# A nanobody against a molybdopterin synthase sulfur carrier subunit

The surface this nanobody covers combines a helical stretch, a neighboring strand and the loops around them, with hydrophobic side chains lying among polar and charged ones. It belongs to the molybdopterin synthase sulfur carrier subunit of an unclassified Candidatus Bathyarchaeota archaeon. Every structure and every change in binding described here is computed, not measured.

Target sequence: MSKIKIKLLGTLKWAAGKEQQEIEAPESINVGELLESLAVNSSRMKSILGKNIIANSRPNMIILINEVEIGLLEGLNTDLLDGDTLTLIPTAHGG

Starting nanobody: QVQLVESGGGLVQPGGSLRLSCAASGFTISGVMMNWYRQVPGQGLEWVTSISPYGKEKYADSVKGRFTVSRDNPKSTVSLQMNSLKPEDTGVYYCMAFAEDPDEFLHWGQGTQVTVSS

A model of the two together, with the target as the first chain:
Amino acid sequence: MSKIKIKLLGTLKWAAGKEQQEIEAPESINVGELLESLAVNSSRMKSILGKNIIANSRPNMIILINEVEIGLLEGLNTDLLDGDTLTLIPTAHGG
Amino acid sequence: QVQLVESGGGLVQPGGSLRLSCAASGFTISGVMMNWYRQVPGQGLEWVTSISPYGKEKYADSVKGRFTVSRDNPKSTVSLQMNSLKPEDTGVYYCMAFAEDPDEFLHWGQGTQVTVSS
């Protein structure tokens, strides 16, 4: 299991205004898989992320791992490792 | 401490059946969306099924008609009945809990191995 901190900034915030939460996840989970799990379980996240997150070449948010944009890494296929912080920042006009 | 513990995995022949169980502790599942995922060798993490707090079931097309999810809120357990198993169903099966209210959280179990040998 990997301990991953998830920060949801701007209008995305977790319920009750919480900006971050630490979770335990399968060790081989990547960014795309984690985001899809949110979309399956949350109509709010499904609306923001869309049905085809992996197929969408223009996502409606900025996605960082440890303050590095995933476009500089492996995109949605970037693995999340123990101790990583995933940050989601909504774009003002992507919604 | 919140925990999800999967059990019931094992080795089974194609066409066989297994029943997985997920036991929750540290929270009440009665308001919680419960899920099964599997990590299939070479294919990453795949959503298998969900069951809502109110009992609405959803299934991936690959398991529809063969798998049945159920929940027992008083016992804080979720079960996955897997029938007509195929080699393609081999993988580690994870229970996952998601809640938005009152405190939003996302938790995964540690997984249980299912092997369908051909």

Numbering runs sequentially along each chain and follows no antibody scheme. In the starting model, the binder's CDR1 residues M33 and N35 meet target N41, and framework residues L45 and W108 cover target P26 and I29. From CDR3, F98 rests on target L38, N41 and S42, while E104 pairs with target R44. Each candidate is built from and compared with the best design so far, called the reference. All mutations are in the binder.

## CDR3 along the target strand

With M33L, S50P and L106N in place, the target is predicted to be engaged far more weakly than by the reference. No reliable pose emerges, so only the old contacts can guide us. Binder M33 lies against target N41, S50 in CDR2 grazes target V40, and L106 covers target I23 and L38 while its backbone hydrogen-bonds to Q21. A polar asparagine may suit that hydrophobic patch poorly, and proline may distort the binder's backbone, but these effects cannot be separated.

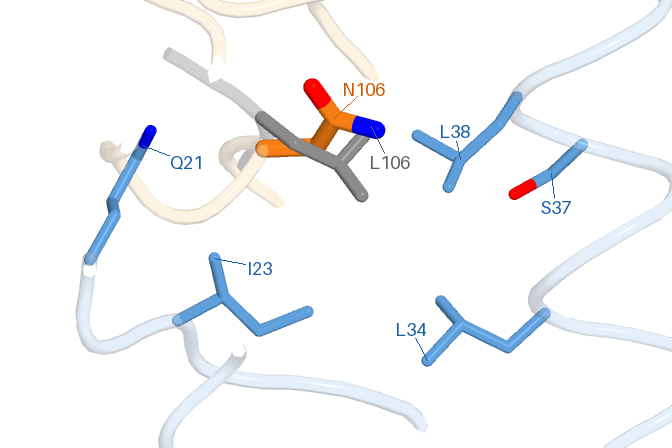
L106N overlaid on the reference pose, with the old side chain gray, the new one orange, and target residues including Q21, I23 and L38 blue. Here and below, any dashes link polar atoms that lie close in one sampled model; the description keeps to bonds found in a majority of the models.

Next come M33S, E104V, F105T and L106N, which greatly weaken predicted binding and again give no dependable pose. In the reference, binder E104 lies against target W14 and A15 and forms a salt bridge with R44, whereas binder F105 only brushes target Q21. Valine cannot keep the salt bridge, and the packing at binder positions 33 and 106 is probably disturbed too.

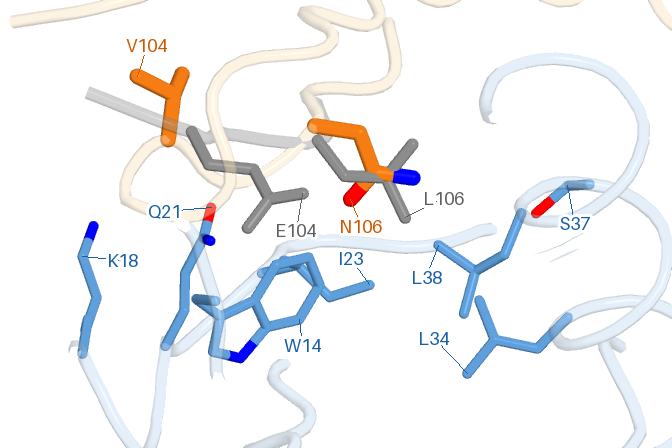
E104V and L106N overlaid on the reference pose, near target W14, K18, Q21, I23 and L38.

Note that D103E leaves predicted affinity about as it is. Binder D103 has no persistent contact, while the longer glutamate reaches target K18 to form a salt bridge. Such a pair may gain little over having both charges in water. The starting design remains the reference.

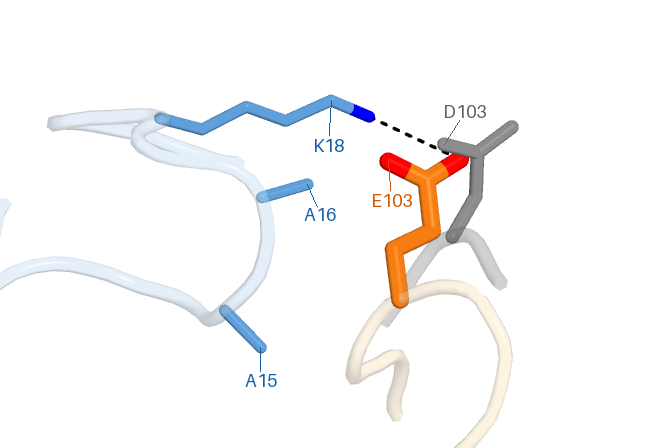
D103E beside target A15, A16 and K18.

## CDR3 between the loop and the helices

My read on E100D, P102G, D103E and E104I is a probable gain in affinity, as modelled. Binder I104 gives up glutamate's salt bridge to target R44 and nestles against target L8, W14 and M45, making backbone hydrogen bonds with K13 and A15. Binder D100 now pairs with R44 and retains the hydrogen bond to target S42. Of the previously unengaged binder positions, E103 bonds to the backbone of target A16 and G17, and G102 skims target K13 and R44.

Plausibly, the hydrophobic patch gains a suitable partner while the arginine keeps an acidic one, although no single mutation can take the credit. Binder L106 loses its contacts with target Q21 and I23, yet this candidate becomes the reference.

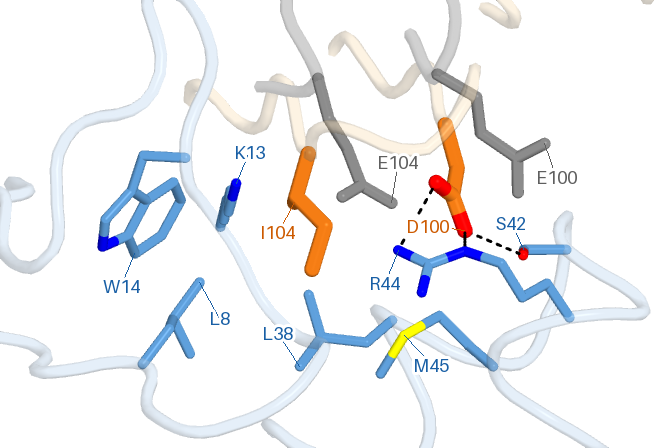
E104I and E100D, with the earlier binder overlaid, among target L8, W14, S42, R44 and M45.

Carrying F98L, G102L and L106F, the binder is expected to interact far more weakly than the reference, and it cannot be placed with confidence. Leucine at 98 removes the ring that covers target L38, N41 and S42. Leucine at 102 may restrict the binder's loop, and phenylalanine may crowd the spot where L106 now meets target W14.

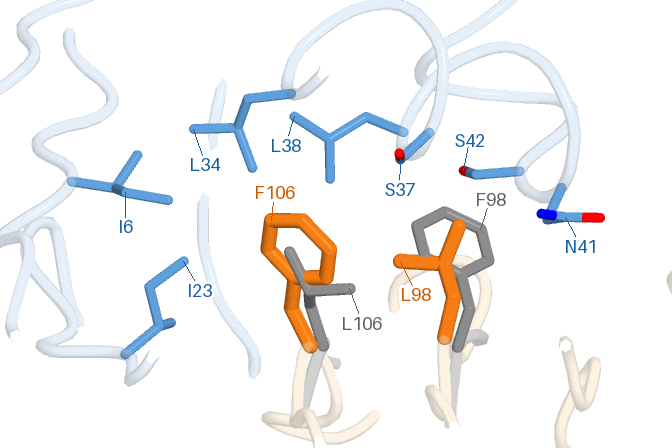
L106F and F98L near target I23, L34, L38, N41 and S42.

With the reference as the baseline, E103Q keeps predicted affinity about level. Glutamine retains the hydrogen bond to the backbone of target A16, but loses the one to G17 and the packing against K13 and A15. The negative charge therefore seems dispensable in this setting. The reference keeps E103.

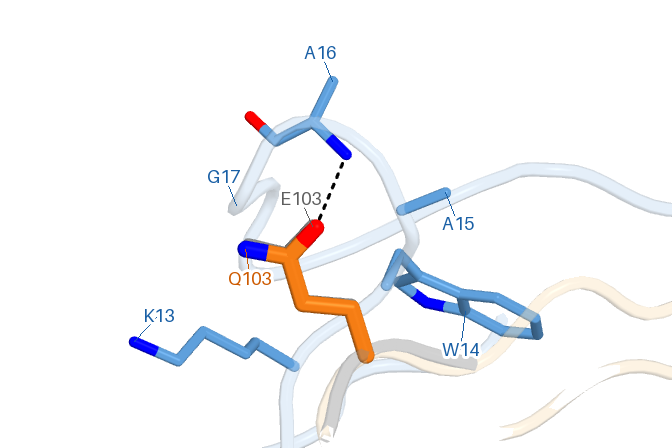
E103Q against the target loop from K13 to G17.

With D100E in place, the modelled binder engages the target less well than the reference does. Glutamate still hydrogen-bonds to target S42, but loses the packing there and the salt bridge to target R44. Elsewhere, binder E103 and I104 pick up contacts with target Q21, while binder M33 leaves target N41. Since the charge is unchanged, the shorter aspartate probably positions its carboxylate better, and D100 stays.

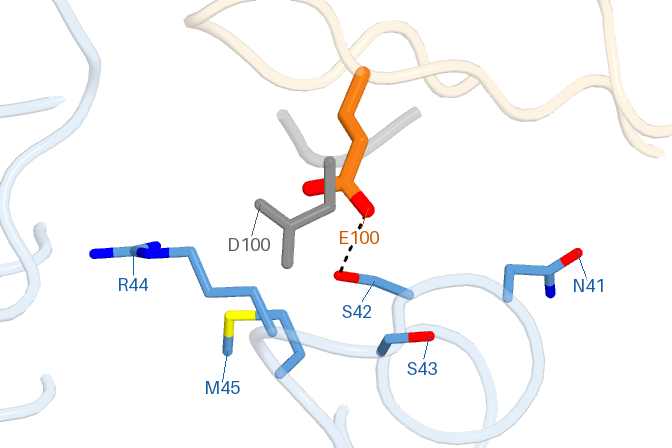
D100E beside target N41, S42 and R44.

## CDR1 and CDR3 around target N41 and R44

Together, M33Y, G102D and E103D strengthen predicted binding. Binder Y33 lies against target N41 as methionine does, and D102, like glycine, only grazes target R44. Binder D103 adds packing against target W14 and keeps the bond to the G17 backbone, but loses the one to A16. Binder S50 also gains a hydrogen bond to target N41, and binder M96 settles against target S37. A closer fit around N41 may explain the gain. All three mutations enter the reference.

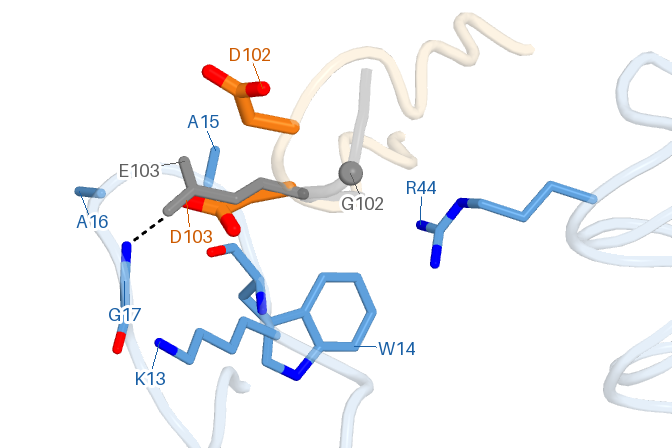
E103D and G102D with target K13 to G17 and R44.

For F98W, D100W and L106G, note a large drop in predicted affinity. The binder adopts a different pose. Its W98 leaves the patch around target N41 for E24, A25, P26, I29 and L34, and its W100 trades target S42 and R44 for I6, L34 and L38. Binder G106 keeps no lasting contact. The bulky tryptophans may not fit the original site, and their new packing apparently fails to repay what is lost.

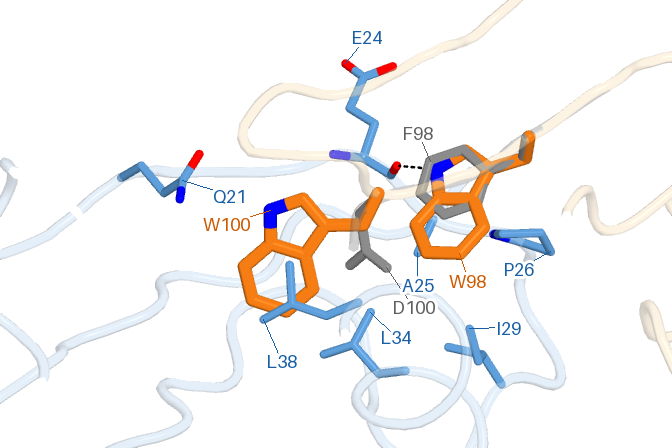
F98W and D100W, with the earlier binder overlaid, near target E24, P26, I29, L34 and L38.

I read the prediction for D103E as a probable gain in affinity. Packing against target K13, W14 and A15 persists, while the hydrogen bond moves from the backbone of G17 to that of A16. Binder D102 now forms a salt bridge with target R44, and binder L106 reaches target S37. The same mutation makes no real difference in the starting design, so the extra length seems useful only in the remodelled CDR3. This also suggests that the preceding gain owes more to Y33 or D102 than to D103. E103 is carried forward.

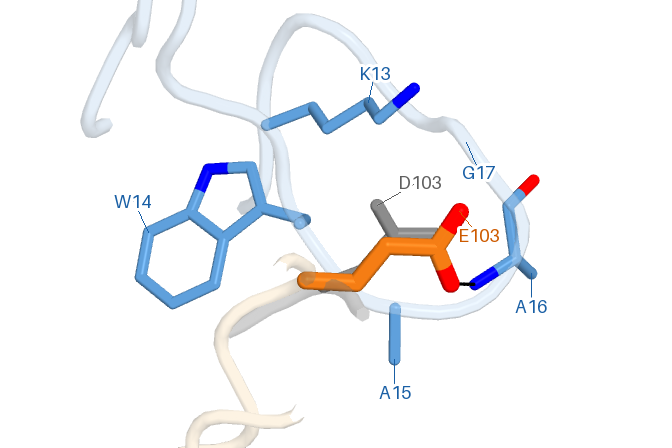
D103E alongside target K13, W14, A15, A16 and G17.

Carrying N35T, S50A, F98L and E103D, the binder forms a far weaker predicted interaction than the reference, with no trustworthy pose. In the reference, binder N35 and S50 hydrogen-bond to target N41, and binder F98 presses against it. Changing them together probably dismantles that cluster, while E103D undoes a favorable mutation.

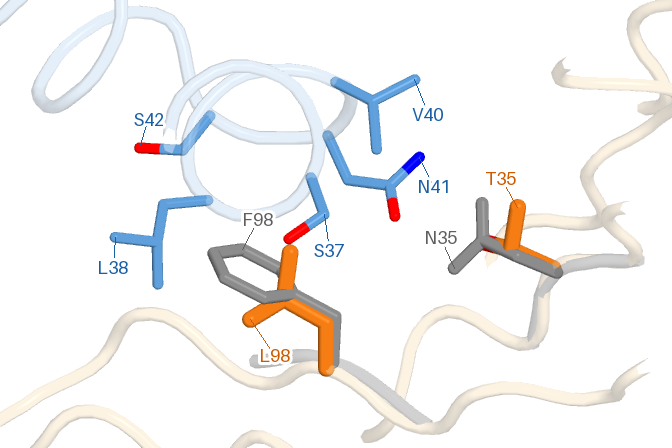
F98L and N35T overlaid on the reference pose, near target L38, V40, N41 and S42.

Relative to the reference, N35V, F98M, I104L and F105E sharply lower computed affinity and leave the pose unresolved. Valine cannot supply the hydrogen bond from binder N35 to target N41, and methionine lacks the flat ring of F98. Leucine alters the shape presented to target L8, W14 and M45, and glutamate puts a charge where binder F105 touches target A15. Any of these could contribute.

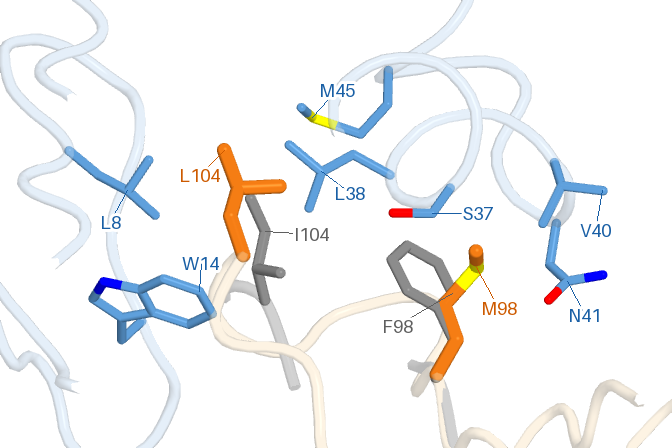
I104L and F98M overlaid on the reference pose, near target L8, W14, L38, N41 and M45.

## CDR3 and the rim of the interface

With K58Y, A99R and L106M in place, the target is predicted to be held less well than by the reference. Binder positions 58 and 99 make no stable contact before or after, and M106 covers target S37 and L38 just as leucine does. These local contacts do not explain the loss. A shift in seating is possible, since framework residues Q39 and L45 lose their contacts with target E27 and P26, respectively.

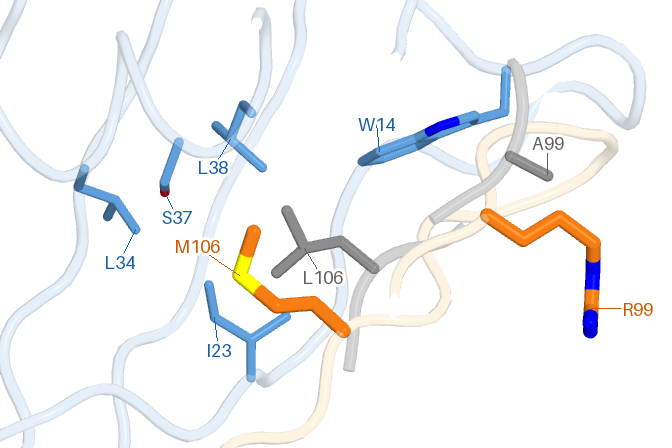
L106M and A99R with target W14, I23, S37 and L38.

The combination of M96E, F98L, D100F and D102Q severely weakens predicted binding, and no convincing pose is found. It removes both binder aspartates that pair with target R44, shrinks the side chain at 98, and introduces a charge where binder M96 meets target S37. Much of the complementarity to the helical stretch is presumably lost at once.

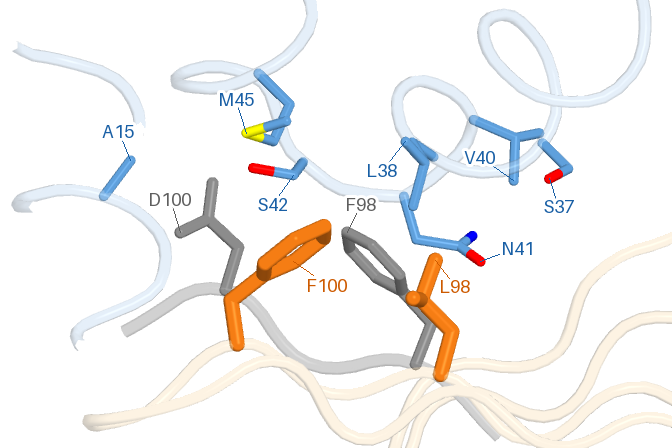
D100F and F98L near target L38, N41, S42 and M45.

Note that D100N, I104R and H107R weaken predicted affinity by a wide margin. Binder N100 loses target S42 and R44 and merely brushes N41. Binder R104 leaves the hydrophobic patch for glancing contact with target K18 and Q21, and R107 loses histidine's hydrogen bond to that Q21. The salt bridge from binder D102 also disappears. A more positive CDR3 is probably a poor match for a surface bearing K13, K18 and R44.

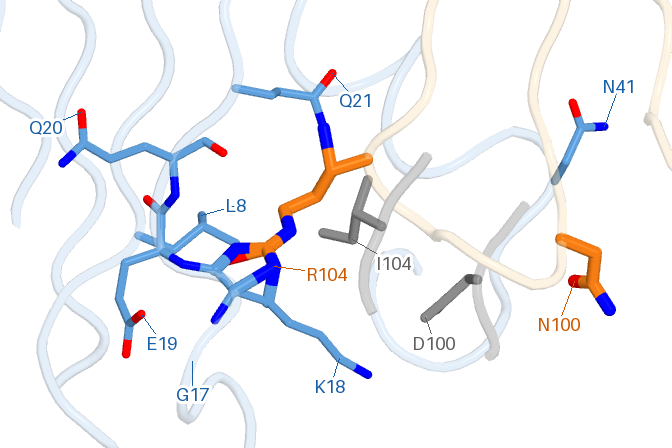
I104R and D100N with target L8, K18, Q21 and N41.

My read on Y33T, Y54G, D102G and L106M is a probable loss in modelled affinity. Binder T33 scarcely reaches target N41, and position 54 has no steady contact in either form. Binder G102 exchanges the salt bridge to target R44 for a backbone hydrogen bond with A15, while binder M106 keeps target L38 but loses S37. These modest losses may add up, and the reference stands.

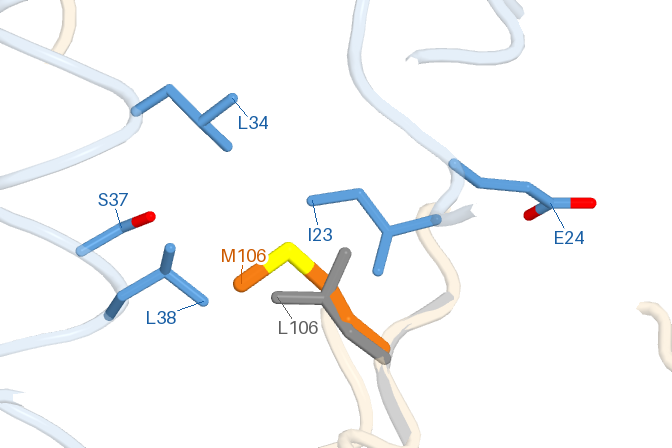
L106M, with the earlier binder overlaid, near target I23, L34, S37 and L38.

## The interface as a whole

The best design is the candidate in which D103E joins Y33, D100, D102 and I104. It differs from the start by M33Y, E100D, P102D, D103E and E104I, and is predicted to bind far better.

Its sequence: QVQLVESGGGLVQPGGSLRLSCAASGFTISGVYMNWYRQVPGQGLEWVTSISPYGKEKYADSVKGRFTVSRDNPKSTVSLQMNSLKPEDTGVYYCMAFADDDEIFLHWGQGTQVTVSS

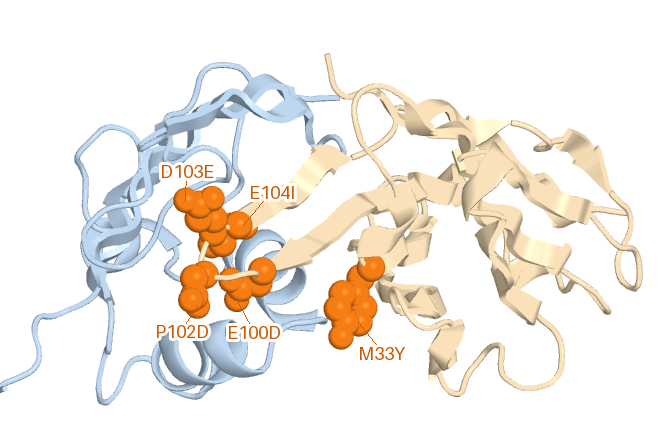
The whole final complex, with the target pale blue, the binder pale orange and the side chains that differ from the start as orange spheres.

The predictions favor a CDR3 that combines hydrophobic packing with well-placed acids. Binder I104 fits against target L8, W14 and M45, while F98 and L106 cover the region around target L38. Binder D100 and D102 pair with target R44, and aspartate is preferred to glutamate at 100. At binder position 103, glutamate does better than aspartate in the remodelled loop, and glutamine matches glutamate in the one setting tried. Binder Y33, N35 and S50 surround target N41 with packing and hydrogen bonds, and framework residues L45, Y94 and W108 cover target P26.

The predictions disfavor replacing binder F98 or L106, removing the hydrogen bonds to target N41 or the acids facing target R44, and adding arginines to CDR3. Only binder positions 100 and 103 are tested by single mutations, so the other preferences are inferred from mutations made together and from the modelled contacts.